The target is a bacterial HicB-like antitoxin of toxin-antitoxin system domain-containing protein.

Target sequence: MKRPERYAYPAVFTTDGSGWEVVFPDLENCFTAAESLEEAILEAEGVLEDCLYFREVQKDLIPPPTPLGRLAAPEGGLVQLVVADMPPVRRAWSRKAVKKTLTIPAWMEEELKKRDDVNVSAILQEALQQKLNLRAPVL

Starting minibinder sequence: SEKEARKAAYEVYKELKEEIKKSGKKITAEEIYEKIRKKEKNIPFAFIQIIIFRLAREVGGLKESPEEIRELLEKLKNQ

Folding the sequences together gives this model.
Amino acid sequence: MKRPERYAYPAVFTTDGSGWEVVFPDLENCFTAAESLEEAILEAEGVLEDCLYFREVQKDLIPPPTPLGRLAAPEGGLVQLVVADMPPVRRAWSRKAVKKTLTIPAWMEEELKKRDDVNVSAILQEALQQKLNLRAPVL
Amino acid sequence: SEKEARKAAYEVYKELKEEIKKSGKKITAEEIYEKIRKKEKNIPFAFIQIIIFRLAREVGGLKESPEEIRELLEKLKNQ
Repeated sequence: MKRPERYAYPAVFTTDGSGWEVVFPDLENCFTAAESLEEAILEAEGVLEDCLYFREVQKDLIPPPTPLGRLAAPEGGLVQLVVADMPPVRRAWSRKAVKKTLTIPAWMEEELKKRDDVNVSAILQEALQQKLNLRAPVL
Repeated sequence: SEKEARKAAYEVYKELKEEIKKSGKKITAEEIYEKIRKKEKNIPFAFIQIIIFRLAREVGGLKESPEEIRELLEKLKNQ
């Protein structure tokens, strides 16, 4: 089964004067809040990722998004599409590792043997993340 | 109302997020559930599920995998 790499859902942003509330109409129990609109937009991205990942793990229904044009902006608020890019989210929760058999020059192995403070696996992962334009896992 | 419940849930989530970050210790999903109920007894269970999942991802420090969290939450739902 191939899961989508990206989702986009409308979010409704409302304010009561003291802060902002965000609700995703299509996703039951998917909501957040913040003190400012800028923070609320960033929180909306994070909560959407978490709500979608939770549904993926539970194998729950992920309903299609309501078209943005069917939603009316509340007074003093707005409606905006929020995008979730799922591969980084899925990677952050992954604890699976694989073995890679590699060779390095013998002189390099001899230098590594002289010390015990070098984690070759961590160095390789960091280099691959940079080369692949990936972010490090948050966990 | 549902709006009031969402506000309460967010405030509990925010408090727990800071507590867990400050503690630096690993914690179980069941311990988080108990802390949520202690702070606010009337939060709907569905909101608690999302709070736990968000805390697990955002601050780390949970011992369980996502699948283990789901299974635990199902057991707690039936209590």

All structures and binding effects described here are computed rather than measured.

## Phe47 to Tyr

Phe47, in binder helix 3, rests against target Asn29 and Phe31. With Tyr in its place, the predicted grip on the target tightens. Tyr47 keeps the same partners, so the contacts do not explain the gain, though its hydroxyl may suit a partly polar site. This variant becomes the parent sequence.

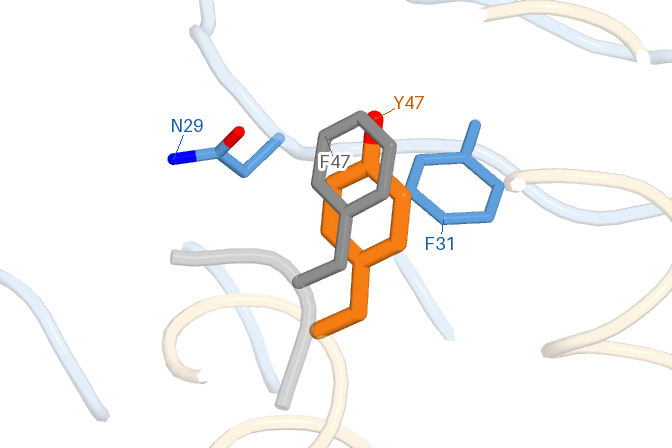
Phe47 to Tyr beside target Asn29 and Phe31, with the old side chain gray, the new one orange and target residues blue. The close-ups each come from a single predicted structure, whose polar contacts are dashed; a bond that most other predictions lack is treated as absent in the text.

## Tyr10 to Arg, Glu67 to Arg

Binder Tyr10 lies against target Ala33 and Ala34 and hydrogen-bonds to the Ala33 backbone, while binder Glu67 has no steady partner. Changing both to Arg is predicted to destabilize binding severely. No reliable bound structure emerges. Losing the aromatic ring against the target strand is a plausible cause, but neither mutation is isolated.

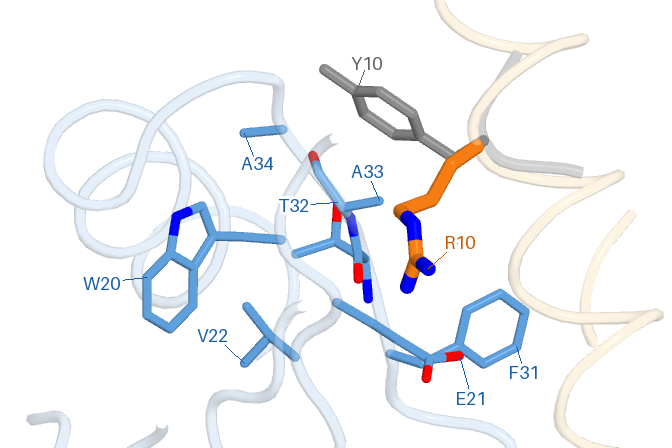
Tyr10 to Arg, overlaid on the parent pose near target Ala33 and Ala34.

## Val59 to Met, Gly60 to Ile

Both binder loop residues only graze target Val138. With Met59 and Ile60 in place, modelled engagement is worse than for the parent sequence. Neither makes a steady contact, and binder helix 3 loses packing against target Tyr53, Glu49 and Val89. The bulkier loop may disturb that helix.

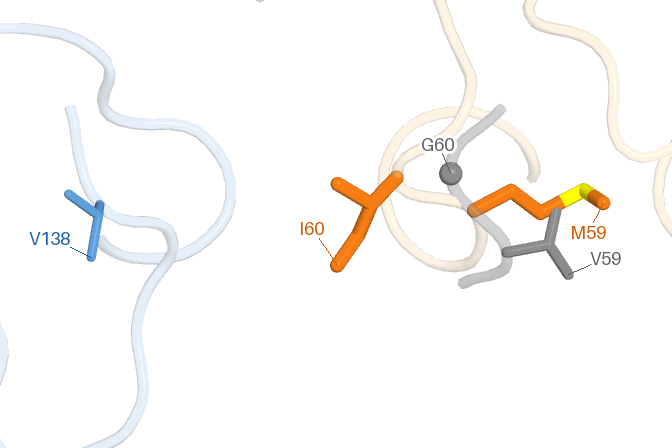
Val59 to Met and Gly60 to Ile near target Val138.

## Tyr10 to Arg, Pro66 to Leu

Binder Tyr10 contacts target Ala33 and Ala34, and Pro66, in binder helix 4, meets target Trp93. By the model's reckoning, this variant is a far weaker binder than the parent sequence. Again the binder cannot be placed reliably. The shared Tyr10 mutation is the likeliest cause, although it is never tested alone.

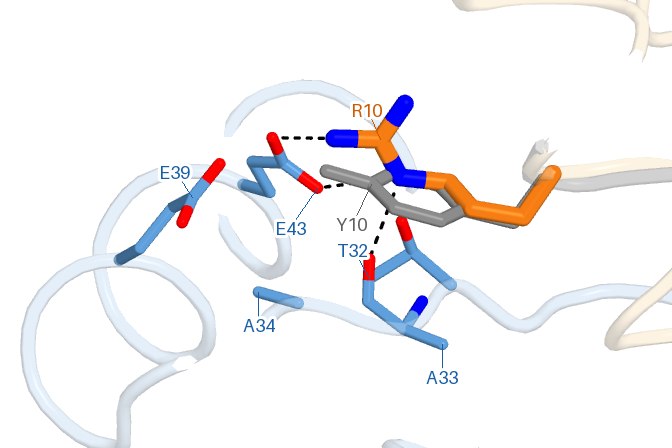
Tyr10 to Arg near target Thr32, Ala33 and Ala34.

## Phe53 to Ile

Phe53, in binder helix 3, sits among target Tyr53, Phe54 and Trp93. Its mutation to Ile is computed to be unfavorable. Ile53 reaches only target Asp50 and Phe54, and binder Ile50 also loses target Phe54. A short, branched side chain probably cannot span this aromatic cluster.

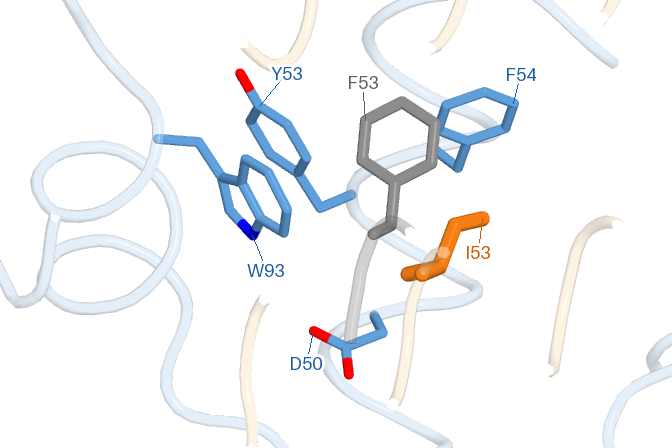
Phe53 to Ile among target Asp50, Tyr53, Phe54 and Trp93.

## Glu67 to Trp

Glu67, in binder helix 4, makes no lasting contact with the target. The predicted grip of the Trp variant loosens. Trp67 does reach target Val57, so the contacts leave the loss unexplained. An added hydrophobic contact need not improve a design.

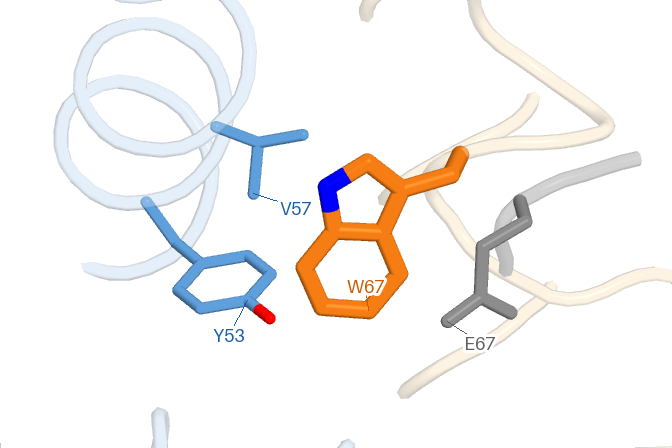
Glu67 to Trp near target Tyr53 and Val57, with the parent overlaid on the variant's pose.

## Arg6 to Tyr

Arg6, in binder helix 1, forms a salt bridge with target Glu21 and lies along Val23 and Phe31. The computed verdict on Tyr is strongly destabilizing for binding. Tyr6 keeps target Phe31 and hydrogen-bonds to Asn29, but leaves Glu21 and Val23. Binder Lys3 and Lys7 take over the charge pairing, which suggests that arginine's packing matters as well as its charge.

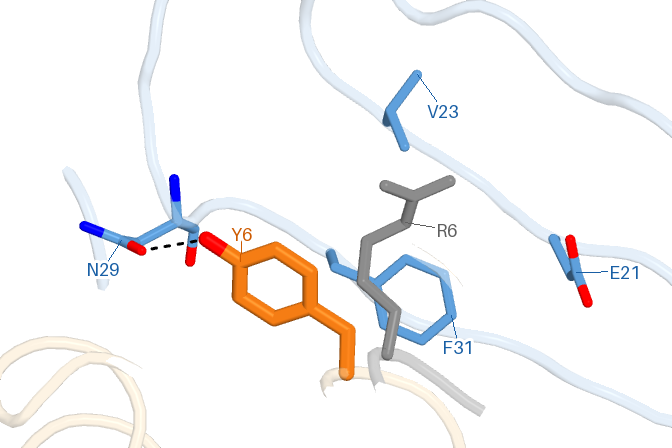
Arg6 to Tyr with target Glu21, Val23, Asn29 and Phe31.

## Lys14 to Asn, Pro66 to Val

Binder Lys14 forms a salt bridge with target Glu35, and binder Pro66 touches target Trp93. With Asn14 and Val66 in place, predicted engagement is worse than for the parent sequence. The salt bridge disappears, while Val66 contacts target Val57 and Trp93. Either the lost charge or the loss of proline's rigidity could be responsible.

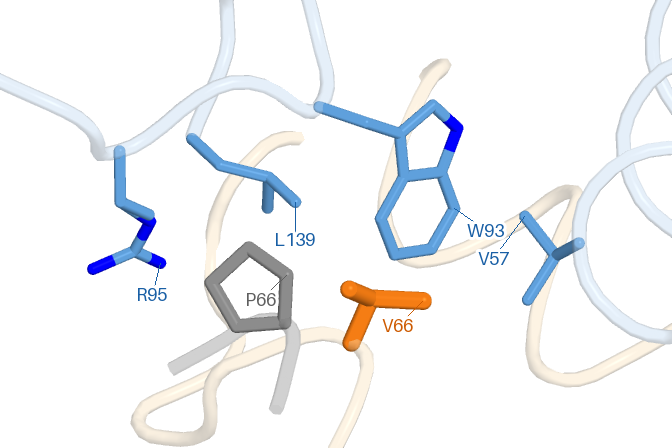
Pro66 to Val near target Val57 and Trp93.

## Lys3 to Arg, Lys7 to Arg

In binder helix 1, Lys3 only brushes target Glu21 and Lys7 has no steady partner. The model rates the double Arg variant a stronger binder than the parent sequence. Arg3 forms a salt bridge with target Glu21, and Arg7 with target Asp16. Arginine's longer reach and broad charged group probably suit these carboxylates. Both mutations are carried forward.

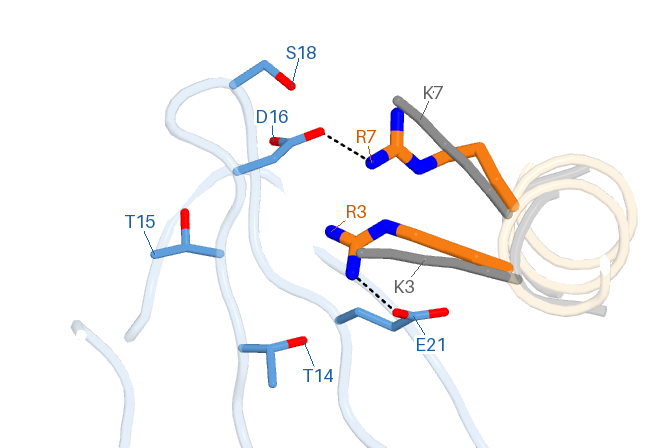
Lys3 to Arg and Lys7 to Arg near target Asp16 and Glu21.

## Phe53 to His, Pro66 to Leu

Binder Phe53 and Pro66 now both contact target Tyr53, Val57 and Trp93, with Phe53 also meeting target Phe54. The paired mutations are predicted to be highly unfavorable. His53 retains only target Phe54, Leu66 retains only target Trp93, and the binder loop loses its backbone hydrogen bonds to target Arg95. Poorer coverage of the hydrophobic patch is the likely cost.

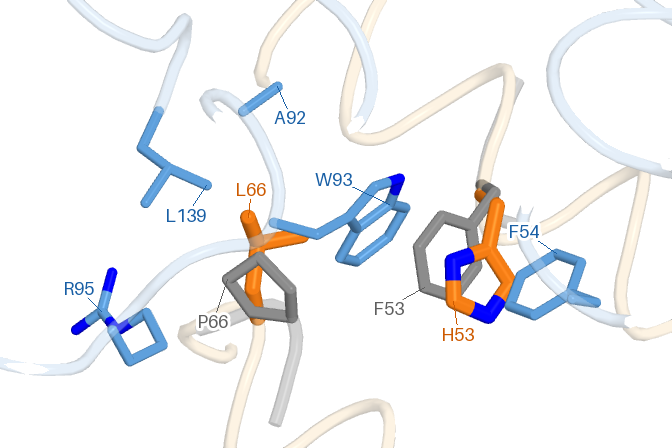
Phe53 to His and Pro66 to Leu near target Phe54 and Trp93, with the parent overlaid on the variant's pose.

## Glu30 to Lys, Ile50 to Met

Binder Glu30, in helix 2, has no steady target contact, while binder Ile50 nestles against target Cys51 and Phe54. The variant's modelled grip loosens. Lys30 stays unengaged, and Met50 adds target Asp50 to the existing partners. Flexible methionine may fit less well than isoleucine, though the charge reversal could also contribute.

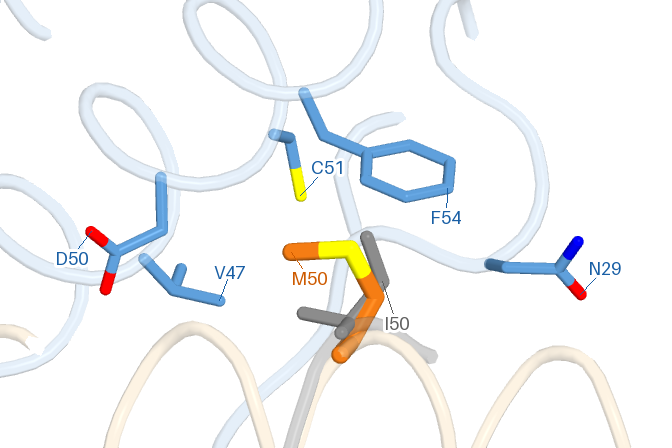
Ile50 to Met with target Asp50, Cys51 and Phe54.

## Arg3 to Lys, Ile50 to Met

Binder Arg3 pairs with target Glu21, and binder Ile50 contacts target Cys51 and Phe54. With Lys3 and Met50 in place, the target is predicted to be engaged less well than by the parent sequence. Lys3 loses the salt bridge, and Met50 again reaches target Asp50. Both Met50 variants fall short, which suggests a preference for Ile without isolating it.

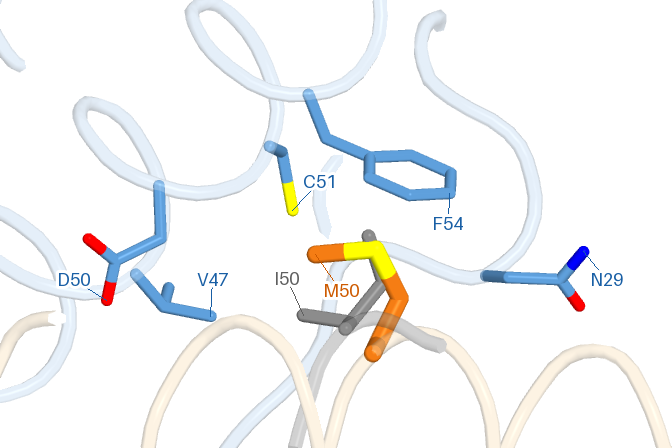
Ile50 to Met near target Val47, Asp50, Cys51 and Phe54.

## Arg6 to Phe, Arg57 to His

Binder Arg6 pairs with target Glu21. Binder Arg57 forms salt bridges with target Glu49 and Asp50, hydrogen-bonds to the Gly46 backbone and leans on Val89, Ala92 and Trp93. By the model's reckoning, this variant binds far more weakly than the parent sequence. Phe6 lies against target Glu21 and Phe31 through Ala33, and His57 hydrogen-bonds to target Asp50 and Arg135. These contacts apparently cannot replace the salt bridges lost at both positions.

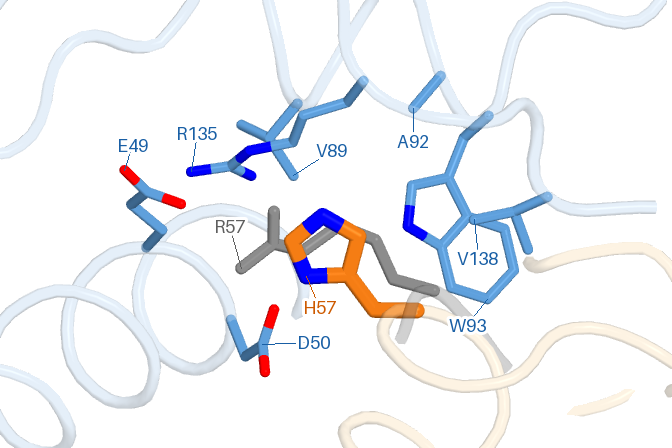
Arg57 to His near target Glu49, Asp50, Val89 and Arg135.

## Arg70 to Tyr

Arg70, in binder helix 4, lies across target Val57 and Gln58. Tyr here is computed to be unfavorable. It keeps only target Gln58, perhaps because a rigid ring follows this surface less closely than a flexible chain.

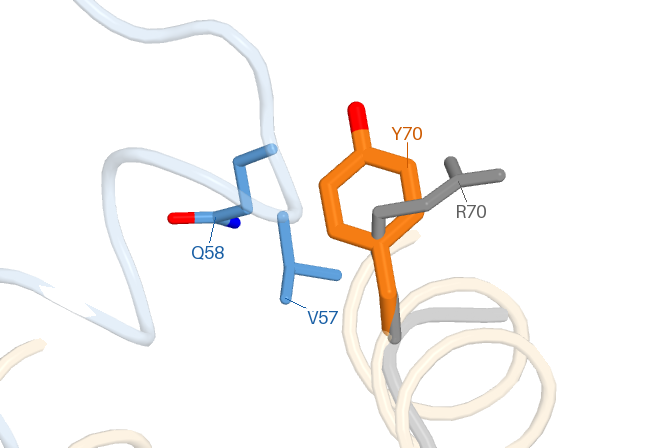
Arg70 to Tyr beside target Val57 and Gln58.

## Ala56 to Lys, Lys63 to Gln

Binder Ala56 touches target Trp93, and binder Lys63 makes a backbone hydrogen bond to target Arg95. The predicted verdict on the pair is strongly stabilizing for binding. Lys56 keeps the Trp93 contact, Gln63 only skims Arg95, and binder Leu62 now settles against target Ala92 and Trp93. This hydrophobic packing may outweigh the lost loop hydrogen bonds, but neither mutation can be credited alone. Both enter the parent sequence.

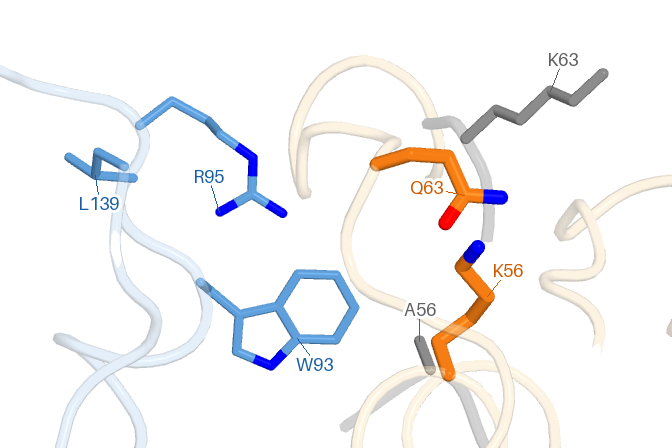
Ala56 to Lys and Lys63 to Gln near target Trp93 and Arg95.

## Arg54 to Val

Arg54, in binder helix 3, forms salt bridges with target Glu43 and Asp50, hydrogen-bonds to Thr32 and rests on Val47. The predicted grip of the Val variant loosens sharply. Val54 merely touches target Asp50, and binder Arg57 loses its bridge to target Glu49. Short and uncharged, valine probably leaves this acidic site unsatisfied.

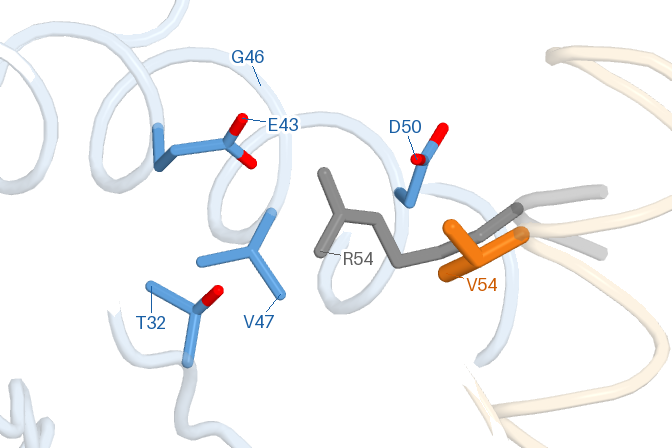
Arg54 to Val with target Thr32, Glu43, Val47 and Asp50.

## Glu64 to Phe

Glu64, in a binder loop, makes only glancing contact with target Trp93 and Arg95. With Phe in place, modelled engagement is far worse than for the parent sequence. Phe64 finds no steady partner, binder Tyr47 loses target Asn29, and binder Ile50 loses target Cys51 and Phe54. These distant losses suggest that the binder shifts on the target.

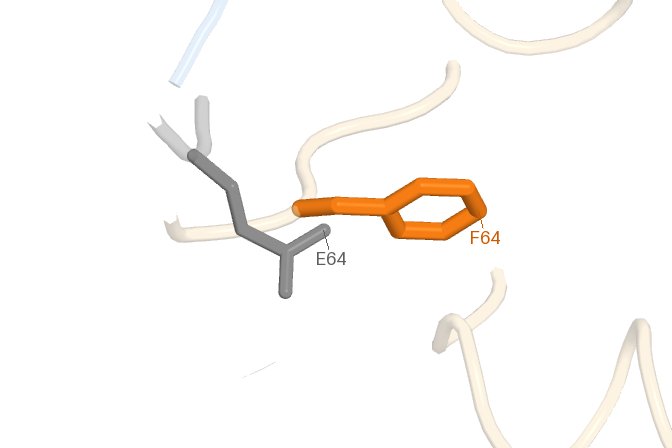
Glu64 to Phe, with no target residue close enough to be drawn.

## Final design and target preferences

The best design carries Lys3 to Arg, Lys7 to Arg, Phe47 to Tyr, Ala56 to Lys and Lys63 to Gln. Its interface is confidently modelled, and its predicted binding is far better than that of the starting design.

Final sequence: SEREARRAAYEVYKELKEEIKKSGKKITAEEIYEKIRKKEKNIPFAYIQIIIFRLKREVGGLQESPEEIRELLEKLKNQ

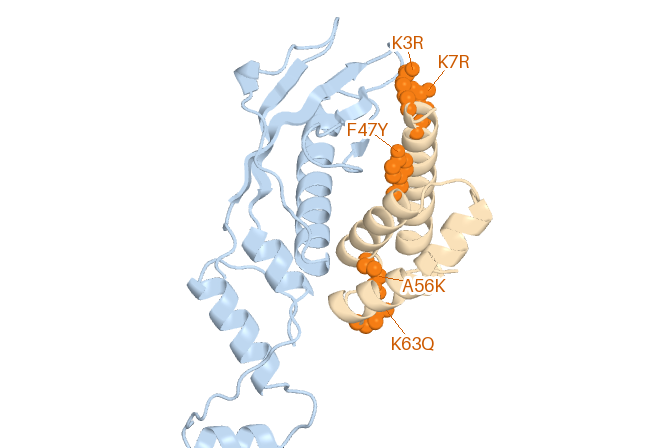
The final complex, with the target pale blue, the binder pale orange and side chains that differ from the start as orange spheres.

The predictions favor arginine facing the target's acidic patches: binder positions 3 and 7 at target Asp16 and Glu21, and positions 54 and 57 at target Glu43, Glu49 and Asp50. Between these patches, they favor binder Arg6 along target Val23 and Phe31, Tyr10 against target Ala33, and Tyr47 beside target Asn29 and Phe31.

The target's hydrophobic surface around Phe54 and Trp93 is best served in the models by an aromatic binder Phe53, supported by Ile50, Leu62 and Pro66, with Arg70 at the edge and Lys56 and Gln63 taken together. The predictions argue against replacing the interface arginines, giving up the rings of binder Tyr10 or Phe53, or adding hydrophobic bulk at binder positions 59, 60, 64 and 67, which have little contact with the target.